# Fitting a helical minibinder to a methyltransferase domain

The starting design was an 88-residue minibinder with three helices, two of which lay against a helical stretch of its target, a methyltransferase type 11 domain-containing protein from Actinomycetes. All structures and binding outcomes described here came from computational prediction, and none was measured.

Target sequence: MKMLHVDEDELWRETLVGLSGEVVELGCRDGRTFPTYPAAVTGVHAFEPDPLLRHRARAVAAWTATPVWVRDDPVEALPLDTASIDGAVLHLLLSRCPDPAVVVAELARVVRTSGRLVILEHAGSDDPDALAAVRAGGFSVDTWRTHDPAGLRVVAGAIRAAR

Starting binder: SPPLTPAERAAELAKALAQLKELKKQAKALYAKFKKEGDKDLADYAEELIIALQEEIDAIQGGSTLSVQFFRDAVADLKEVVDKLKAV

The predicted pose of the binder on its target:
């Protein structure tokens, strides 16, 4: 029997495998990604604007071996120092933001030069152009693929370029 | 700050429990309102809120070992959901 759907946990592990150190995740939703972070990740600062999803994420974080701090701060103004973050995850957030450029600018501020960004965003004709937004914010996109044909998802890796 | 004594922990959990029960009452009223208005999406969201509130009530009443801060954060998040639904 052929599977029609990819196991989400395995997809997340494959997508996140290159991350290490301190990570920021924007749009953590219900925290399904938290158990899939590789051992090299020393801590995750997770932000989710939807308070019901944020509540669910806190429950997952409580059981996750990787330290995860779920925050209620706005994604447009991260309480993190410039160039203090080794990796970032942009997770189905840009379609929920009135100005995606502001969010990407905050990512570019907090992520160190050569820091890695993992992108999981919608790429339908009516969705924000996440790849364009990330490039405009100073990231070089190096890989991408469409994951869910019915959902038109993009999974991409990017690197914070030198200023 | 110093760790909470068992009595202080019990008092803080009782406070959180009372807040969760009040939020659940409000969430049920919002659910009934959205059902009567025929707004399926808002009614479904209110139902998810009721489930989340009940889970936390059950956890406290069942002797959860999670921190007081976990339950304070839960109250704050779920109150924000209630407040957003009231503003619709």

On the binder's helix 2, Y45 hydrogen-bonded to target D50 and rested on target L52, E48 formed a salt bridge with target R56, and E56 hydrogen-bonded to target H55.

Helix 3 ran alongside it. F70 lay against target R58 and A59, L78 met target H55, and E80, V81 and K84 gathered around target P51. A row of acidic side chains, D73, D77 and E80, paired with target R54 and R58. Throughout, target residues are labelled as such, and all others belong to the binder.

## The acidic row and the end of helix 3

The first mutant combined A52V/E80W. A52 had only grazed target L52 and H55, while E80 had leaned on target P51 and paired with target R54. This variant was predicted to engage the target far less strongly than the starting design did, and it could not be placed on the target reliably. Losing a salt bridge and adding bulk could both have hurt, but their effects could not be separated. The starting design remained the incumbent, the best so far and the base for the next mutant.

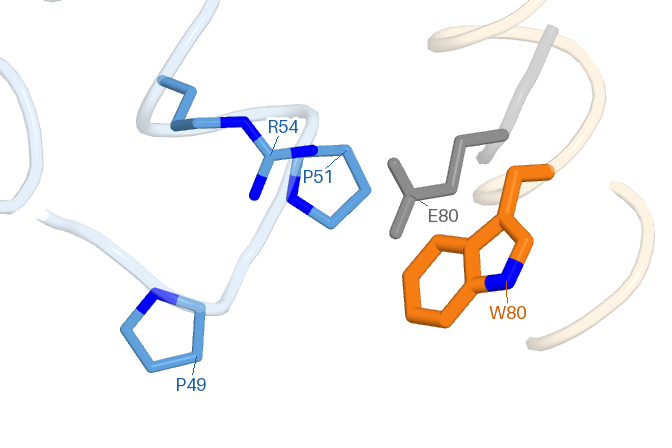
E80W beside target P49, P51 and R54, with the old side chain in gray, the new one in orange and target residues in blue. The close-ups each come from a single predicted structure, whose polar contacts are dashed; only those that persist from model to model count as bonds in the text.

D77L replaced an aspartate that bridged target R54 and R58 and touched target H55. The mutant's modelled binding fell far short of the incumbent's, and no dependable bound arrangement emerged. Leucine has roughly the shape of aspartate without the charge, which suggests that the two arginines needed a negative partner between them.

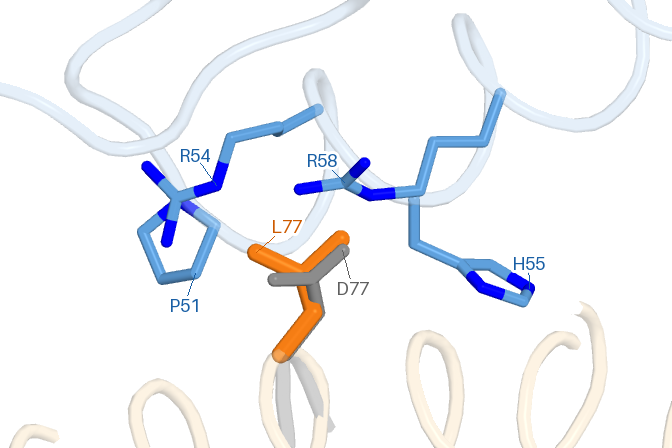
D77L laid onto the earlier design's pose, with target P51, R54, H55 and R58.

K84Q/V88Q changed a lysine that rested on target P51 and a terminal valine with no lasting target contact. The predicted outcome was an improvement in binding, and this mutant became the incumbent. Q84 still met target P51 and Q88 stayed free, so the contacts did not explain the gain. Removing a positive charge near an arginine-rich surface may have helped, as may a more polar tail, but neither substitution was tried alone.

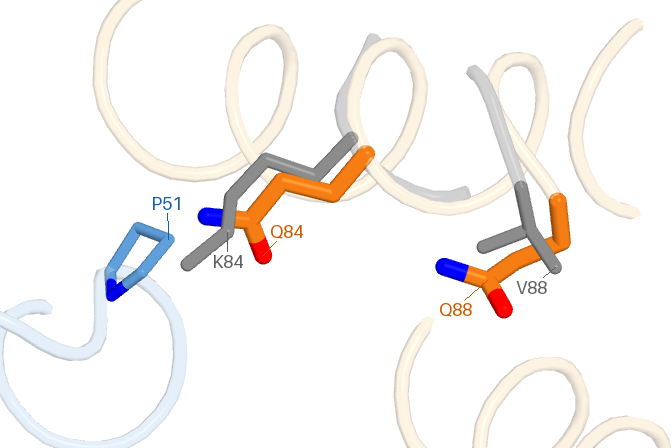
K84Q/V88Q, shown with target P51.

## Around target H55, R58 and A59

L78Y put a larger, aromatic side chain where leucine had pressed against target H55. The prediction flagged a large loss of affinity. Y78 reached target L52 as well as H55, and F70, A74 and D77 made new contacts with that histidine. However, E56 lost its hold on it, hydrogen bond included, and D77 no longer packed against target R54. The ring seems to have disturbed a better arrangement than the one it created.

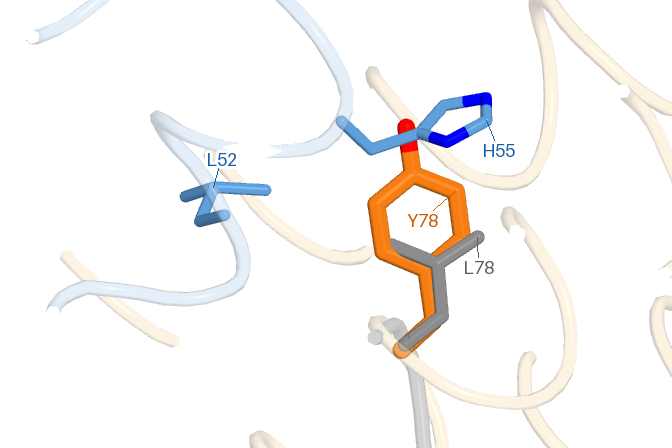
L78Y next to target L52 and H55.

A74Y enlarged an alanine that just brushed target H55. With this substitution, affinity was expected to drop sharply. Y74 covered target H55, R58 and A59, while F70 left the latter two for target A62 and D73 stopped packing against target R58. L66 picked up target A62 and W63. The tyrosine probably took space that its neighbours had been using more effectively.

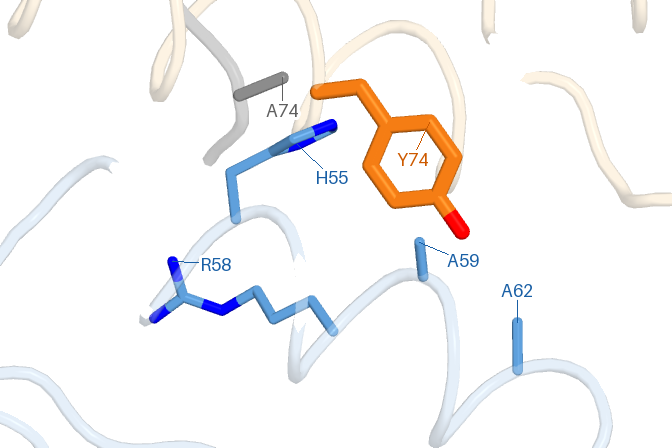
A74Y with target H55, R58, A59 and A62.

F70N exchanged the ring lying across target R58 and A59 for a small amide. Compared with the incumbent, it produced much looser predicted binding. N70 kept no consistent contact with the target. A phenyl ring can cover both an alanine methyl group and the hydrocarbon stem of an arginine, and asparagine was likely too short and polar to do so.

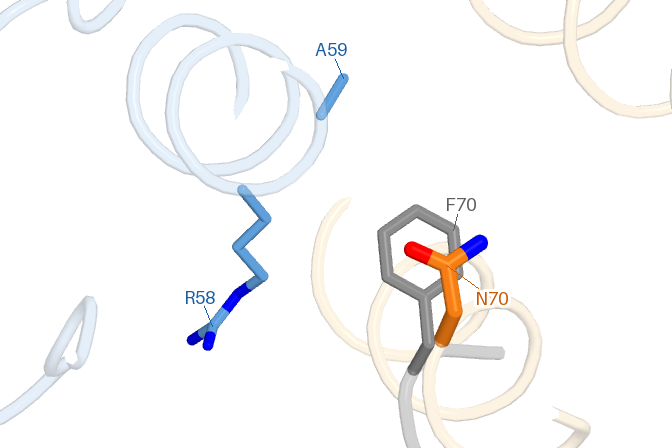
F70N opposite target R58 and A59.

F70H/E80G altered that same ring along with the glutamate that met target P51 and R54. In the model, the variant engaged the target far more weakly than the incumbent did, and its position was uncertain. Histidine is more polar than phenylalanine, while glycine removes the salt bridge and tends to destabilize a helix. Either or both could have been responsible.

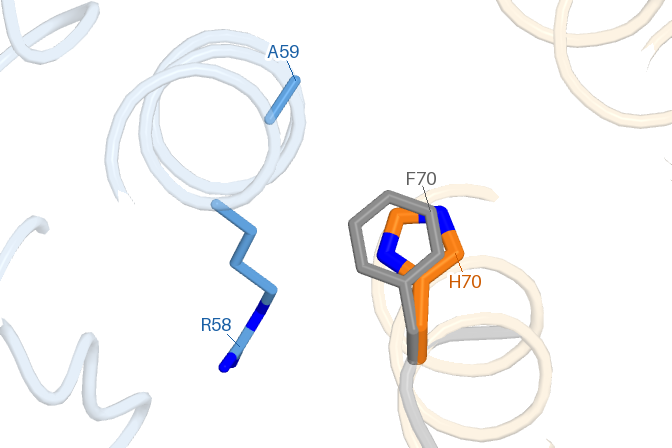
F70H laid onto the earlier design's pose, beside target R58 and A59.

## Helix 2 and the patch at target P51 and L52

G62Q changed a helix 2 glycine that had no regular contact with the target. Its computed binding outperformed the incumbent's, and the substitution was carried forward. Q62 made no lasting contact either, so any explanation is indirect. Glutamine favors helices more than glycine does and may have steadied the fold.

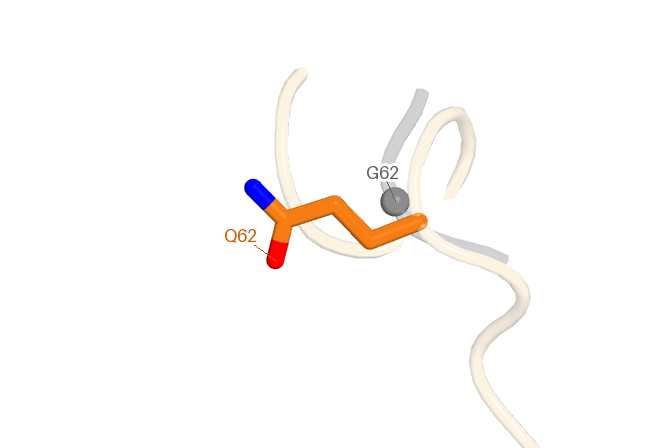
G62Q, with no target residue close enough to be drawn.

V81A trimmed a valine that sat against target P51 and L52. The result was an improvement in predicted engagement, making this the new incumbent. A81 kept the contact with target P51 and gave up the one with target L52. A smaller side chain may have let the helix settle more comfortably, and alanine is also a better helix former than the beta-branched valine.

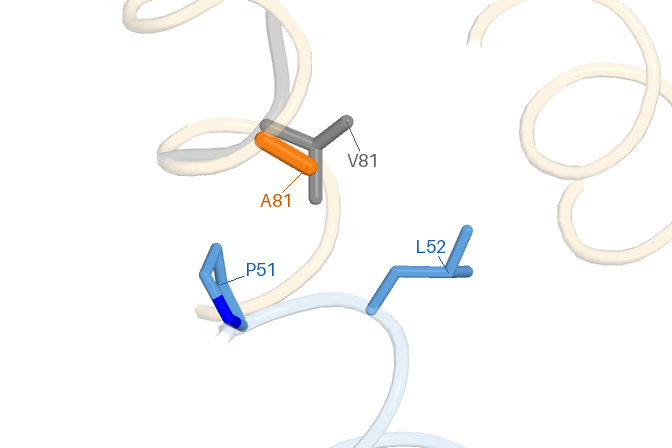
V81A beside target P51 and L52.

Y45Q/D73G changed both contact helices. Y45 had hydrogen-bonded to target D50 and lain against target D50 and L52, and D73 had formed a salt bridge with target R58. The model flagged a probable steep loss of affinity and gave no trustworthy placement. Removing two separate points of attachment plausibly cost too much, though the share of each is unknown.

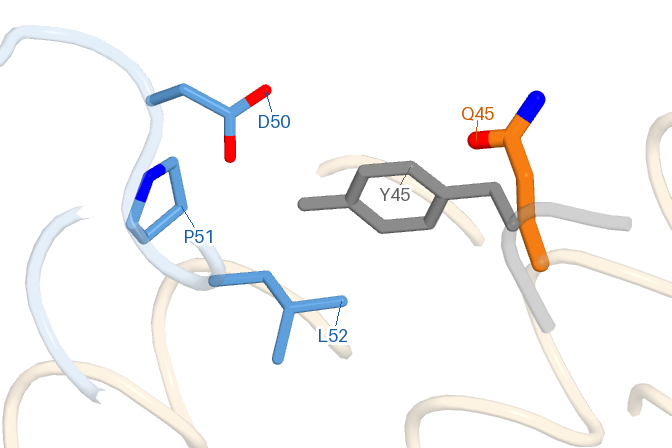
Y45Q with target D50, P51 and L52.

E80D shortened the acid that touched target P51 and paired with target R54. With this change, affinity was predicted to decrease. D80 retained both interactions, so the contacts alone did not account for the result. Aspartate's shorter reach may have strained the salt bridge, or its weaker preference for helices may have mattered.

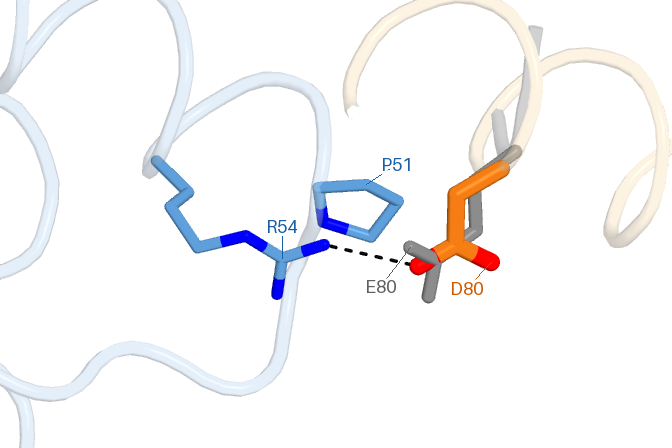
E80D near target P51 and R54.

L49Y enlarged a leucine that only skimmed target L52. Relative to the incumbent, it gave far looser binding in the prediction. Y49 did settle against target L52, but Y45 lost that contact and its hydrogen bond to target D50, and E48 lost its salt bridge to target R56. The extra bulk apparently pushed its helix 2 neighbours off their partners.

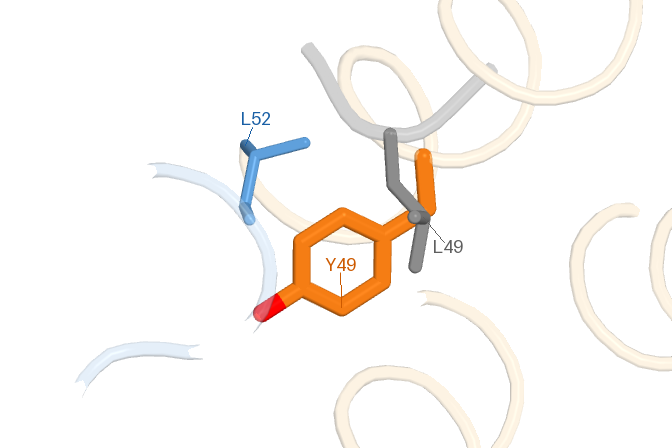
L49Y next to target L52.

F70L/E80L placed leucines at the ring covering target R58 and A59 and at the acid meeting target P51 and R54. This variant was computed to hold the target much less strongly than the incumbent did. L70 had no persistent contact, L80 touched target P51 without a salt bridge, and D77 stopped packing against target H55. Hydrophobicity alone seemed a poor replacement for ring shape and charge, although neither substitution was isolated.

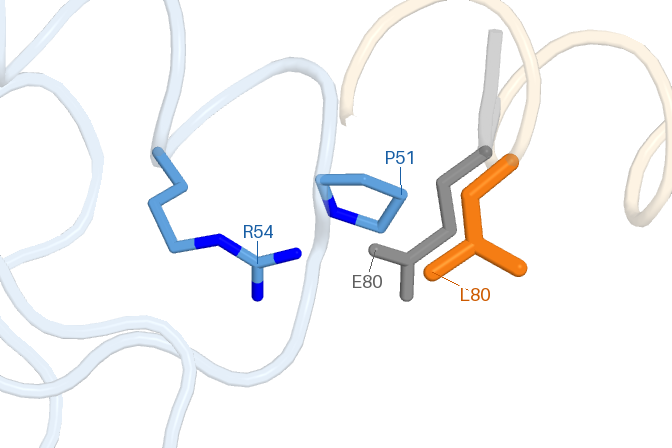
E80L with target P51 and R54.

L49A shrank the leucine at the fringe of target L52. Its predicted binding roughly matched the incumbent's, and the substitution was not kept. A49 still grazed target L52. Taken with L49Y, this suggested that the position contributed little to binding but had limited room.

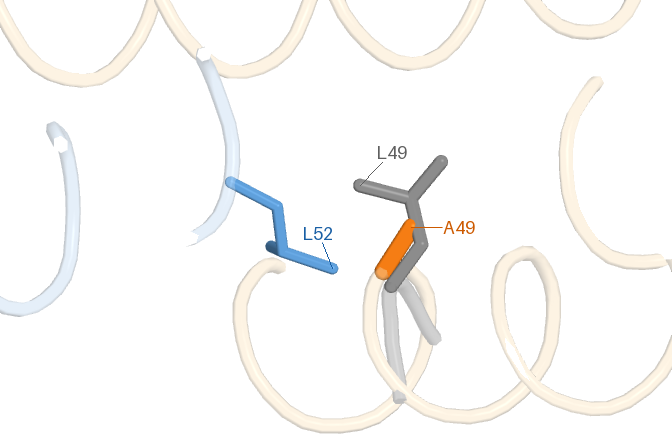
L49A beside target L52.

## Helix 1, the loop and the central polar contacts

A18P introduced a proline into helix 1, where the alanine had no sustained contact with the target. The modelled outcome was stronger engagement, and the mutant took over as incumbent. P18 also stayed off the target, leaving the gain unexplained by contacts. Proline usually bends or breaks a helix and might have adjusted how the bundle packed, but that is speculation.

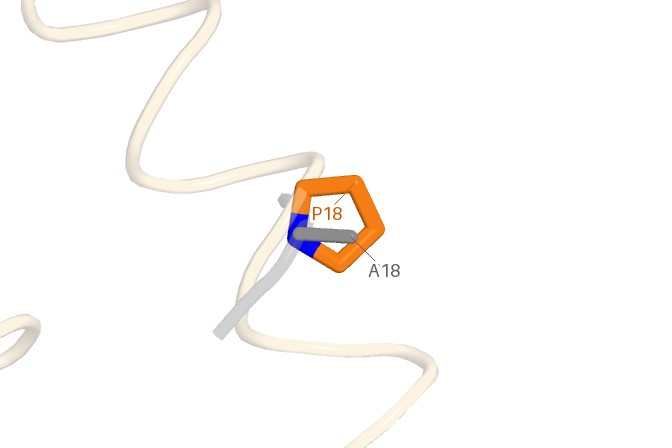
A18P, with no target residue near enough to be shown.

L66A cut back a loop leucine that now rested on target W63. The prediction pointed to little or no change in affinity, and the incumbent stayed. A66 lost touch with the target, while L49 gained a firmer contact with target L52. Either the loop contact was worth little or the new one offset its loss.

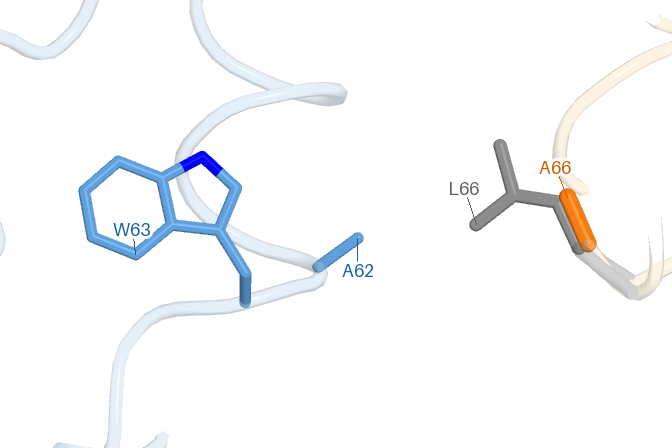
L66A with target A62 and W63.

E56K/D77F replaced two acids. E56 had hydrogen-bonded to target H55, and D77 had bridged target R54 and R58 while lying near the like-charged target D72. With both changed, affinity was expected to fall steeply, and no reliable complex was obtained. Any relief from repulsion by target D72 was probably outweighed by the missing polar contacts and a new positive charge facing a basic surface. That reading agrees with D77L, though the part played by E56K is unknown.

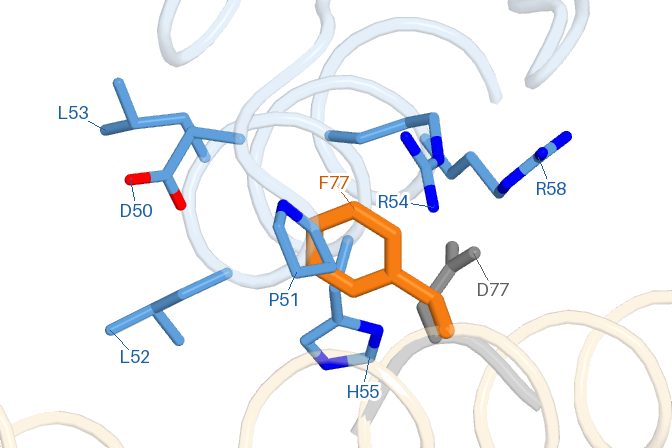
D77F laid onto the earlier design's pose, among target residues including R54, H55 and R58.

## What this target wants from a binder

The best design overall carried A18P/G62Q/V81A/K84Q/V88Q. It was predicted to bind far better than the starting design, and its interface was modelled with confidence.

Final binder: SPPLTPAERAAELAKALPQLKELKKQAKALYAKFKKEGDKDLADYAEELIIALQEEIDAIQQGSTLSVQFFRDAVADLKEAVDQLKAQ

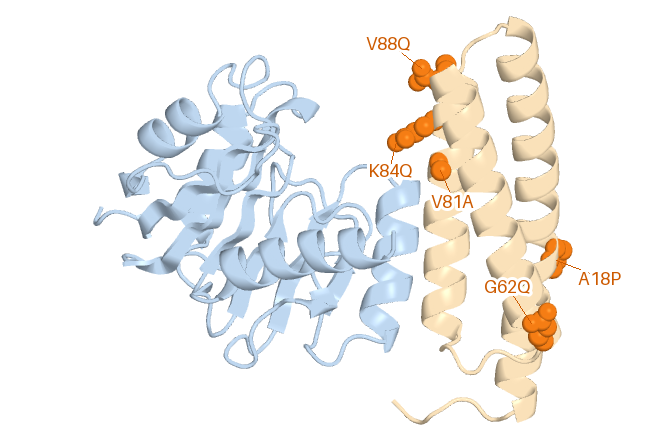
The whole final complex, with the target in pale blue, the binder in pale orange and side chains that differ from the start as orange spheres.

The predictions favor an acidic row on helix 3 facing target R54 and R58. The case for charge is clearest at D77, and position 80 did better with glutamate than with aspartate. They also favor phenylalanine at 70, lying over target R58 and A59, and leucine over tyrosine at 78, beside target H55. Y45, E48, E56 and D73 supply the other polar contacts and look worth keeping, although none was substituted alone.

Near target P51, the predictions favor a small alanine at 81 and accommodate a neutral glutamine at 84. Positions 18 and 62 show that gains can also arise away from the interface, while the leucines at 49 and 66 could each be trimmed with little predicted effect.

The changes to avoid are stripping charge from the acidic row, shrinking the side chain at 70, and putting a bulky ring at 49, 74 or 78. Tyrosine at each of those three sites made new contacts of its own, but its neighbours lost established ones and predicted binding fell sharply.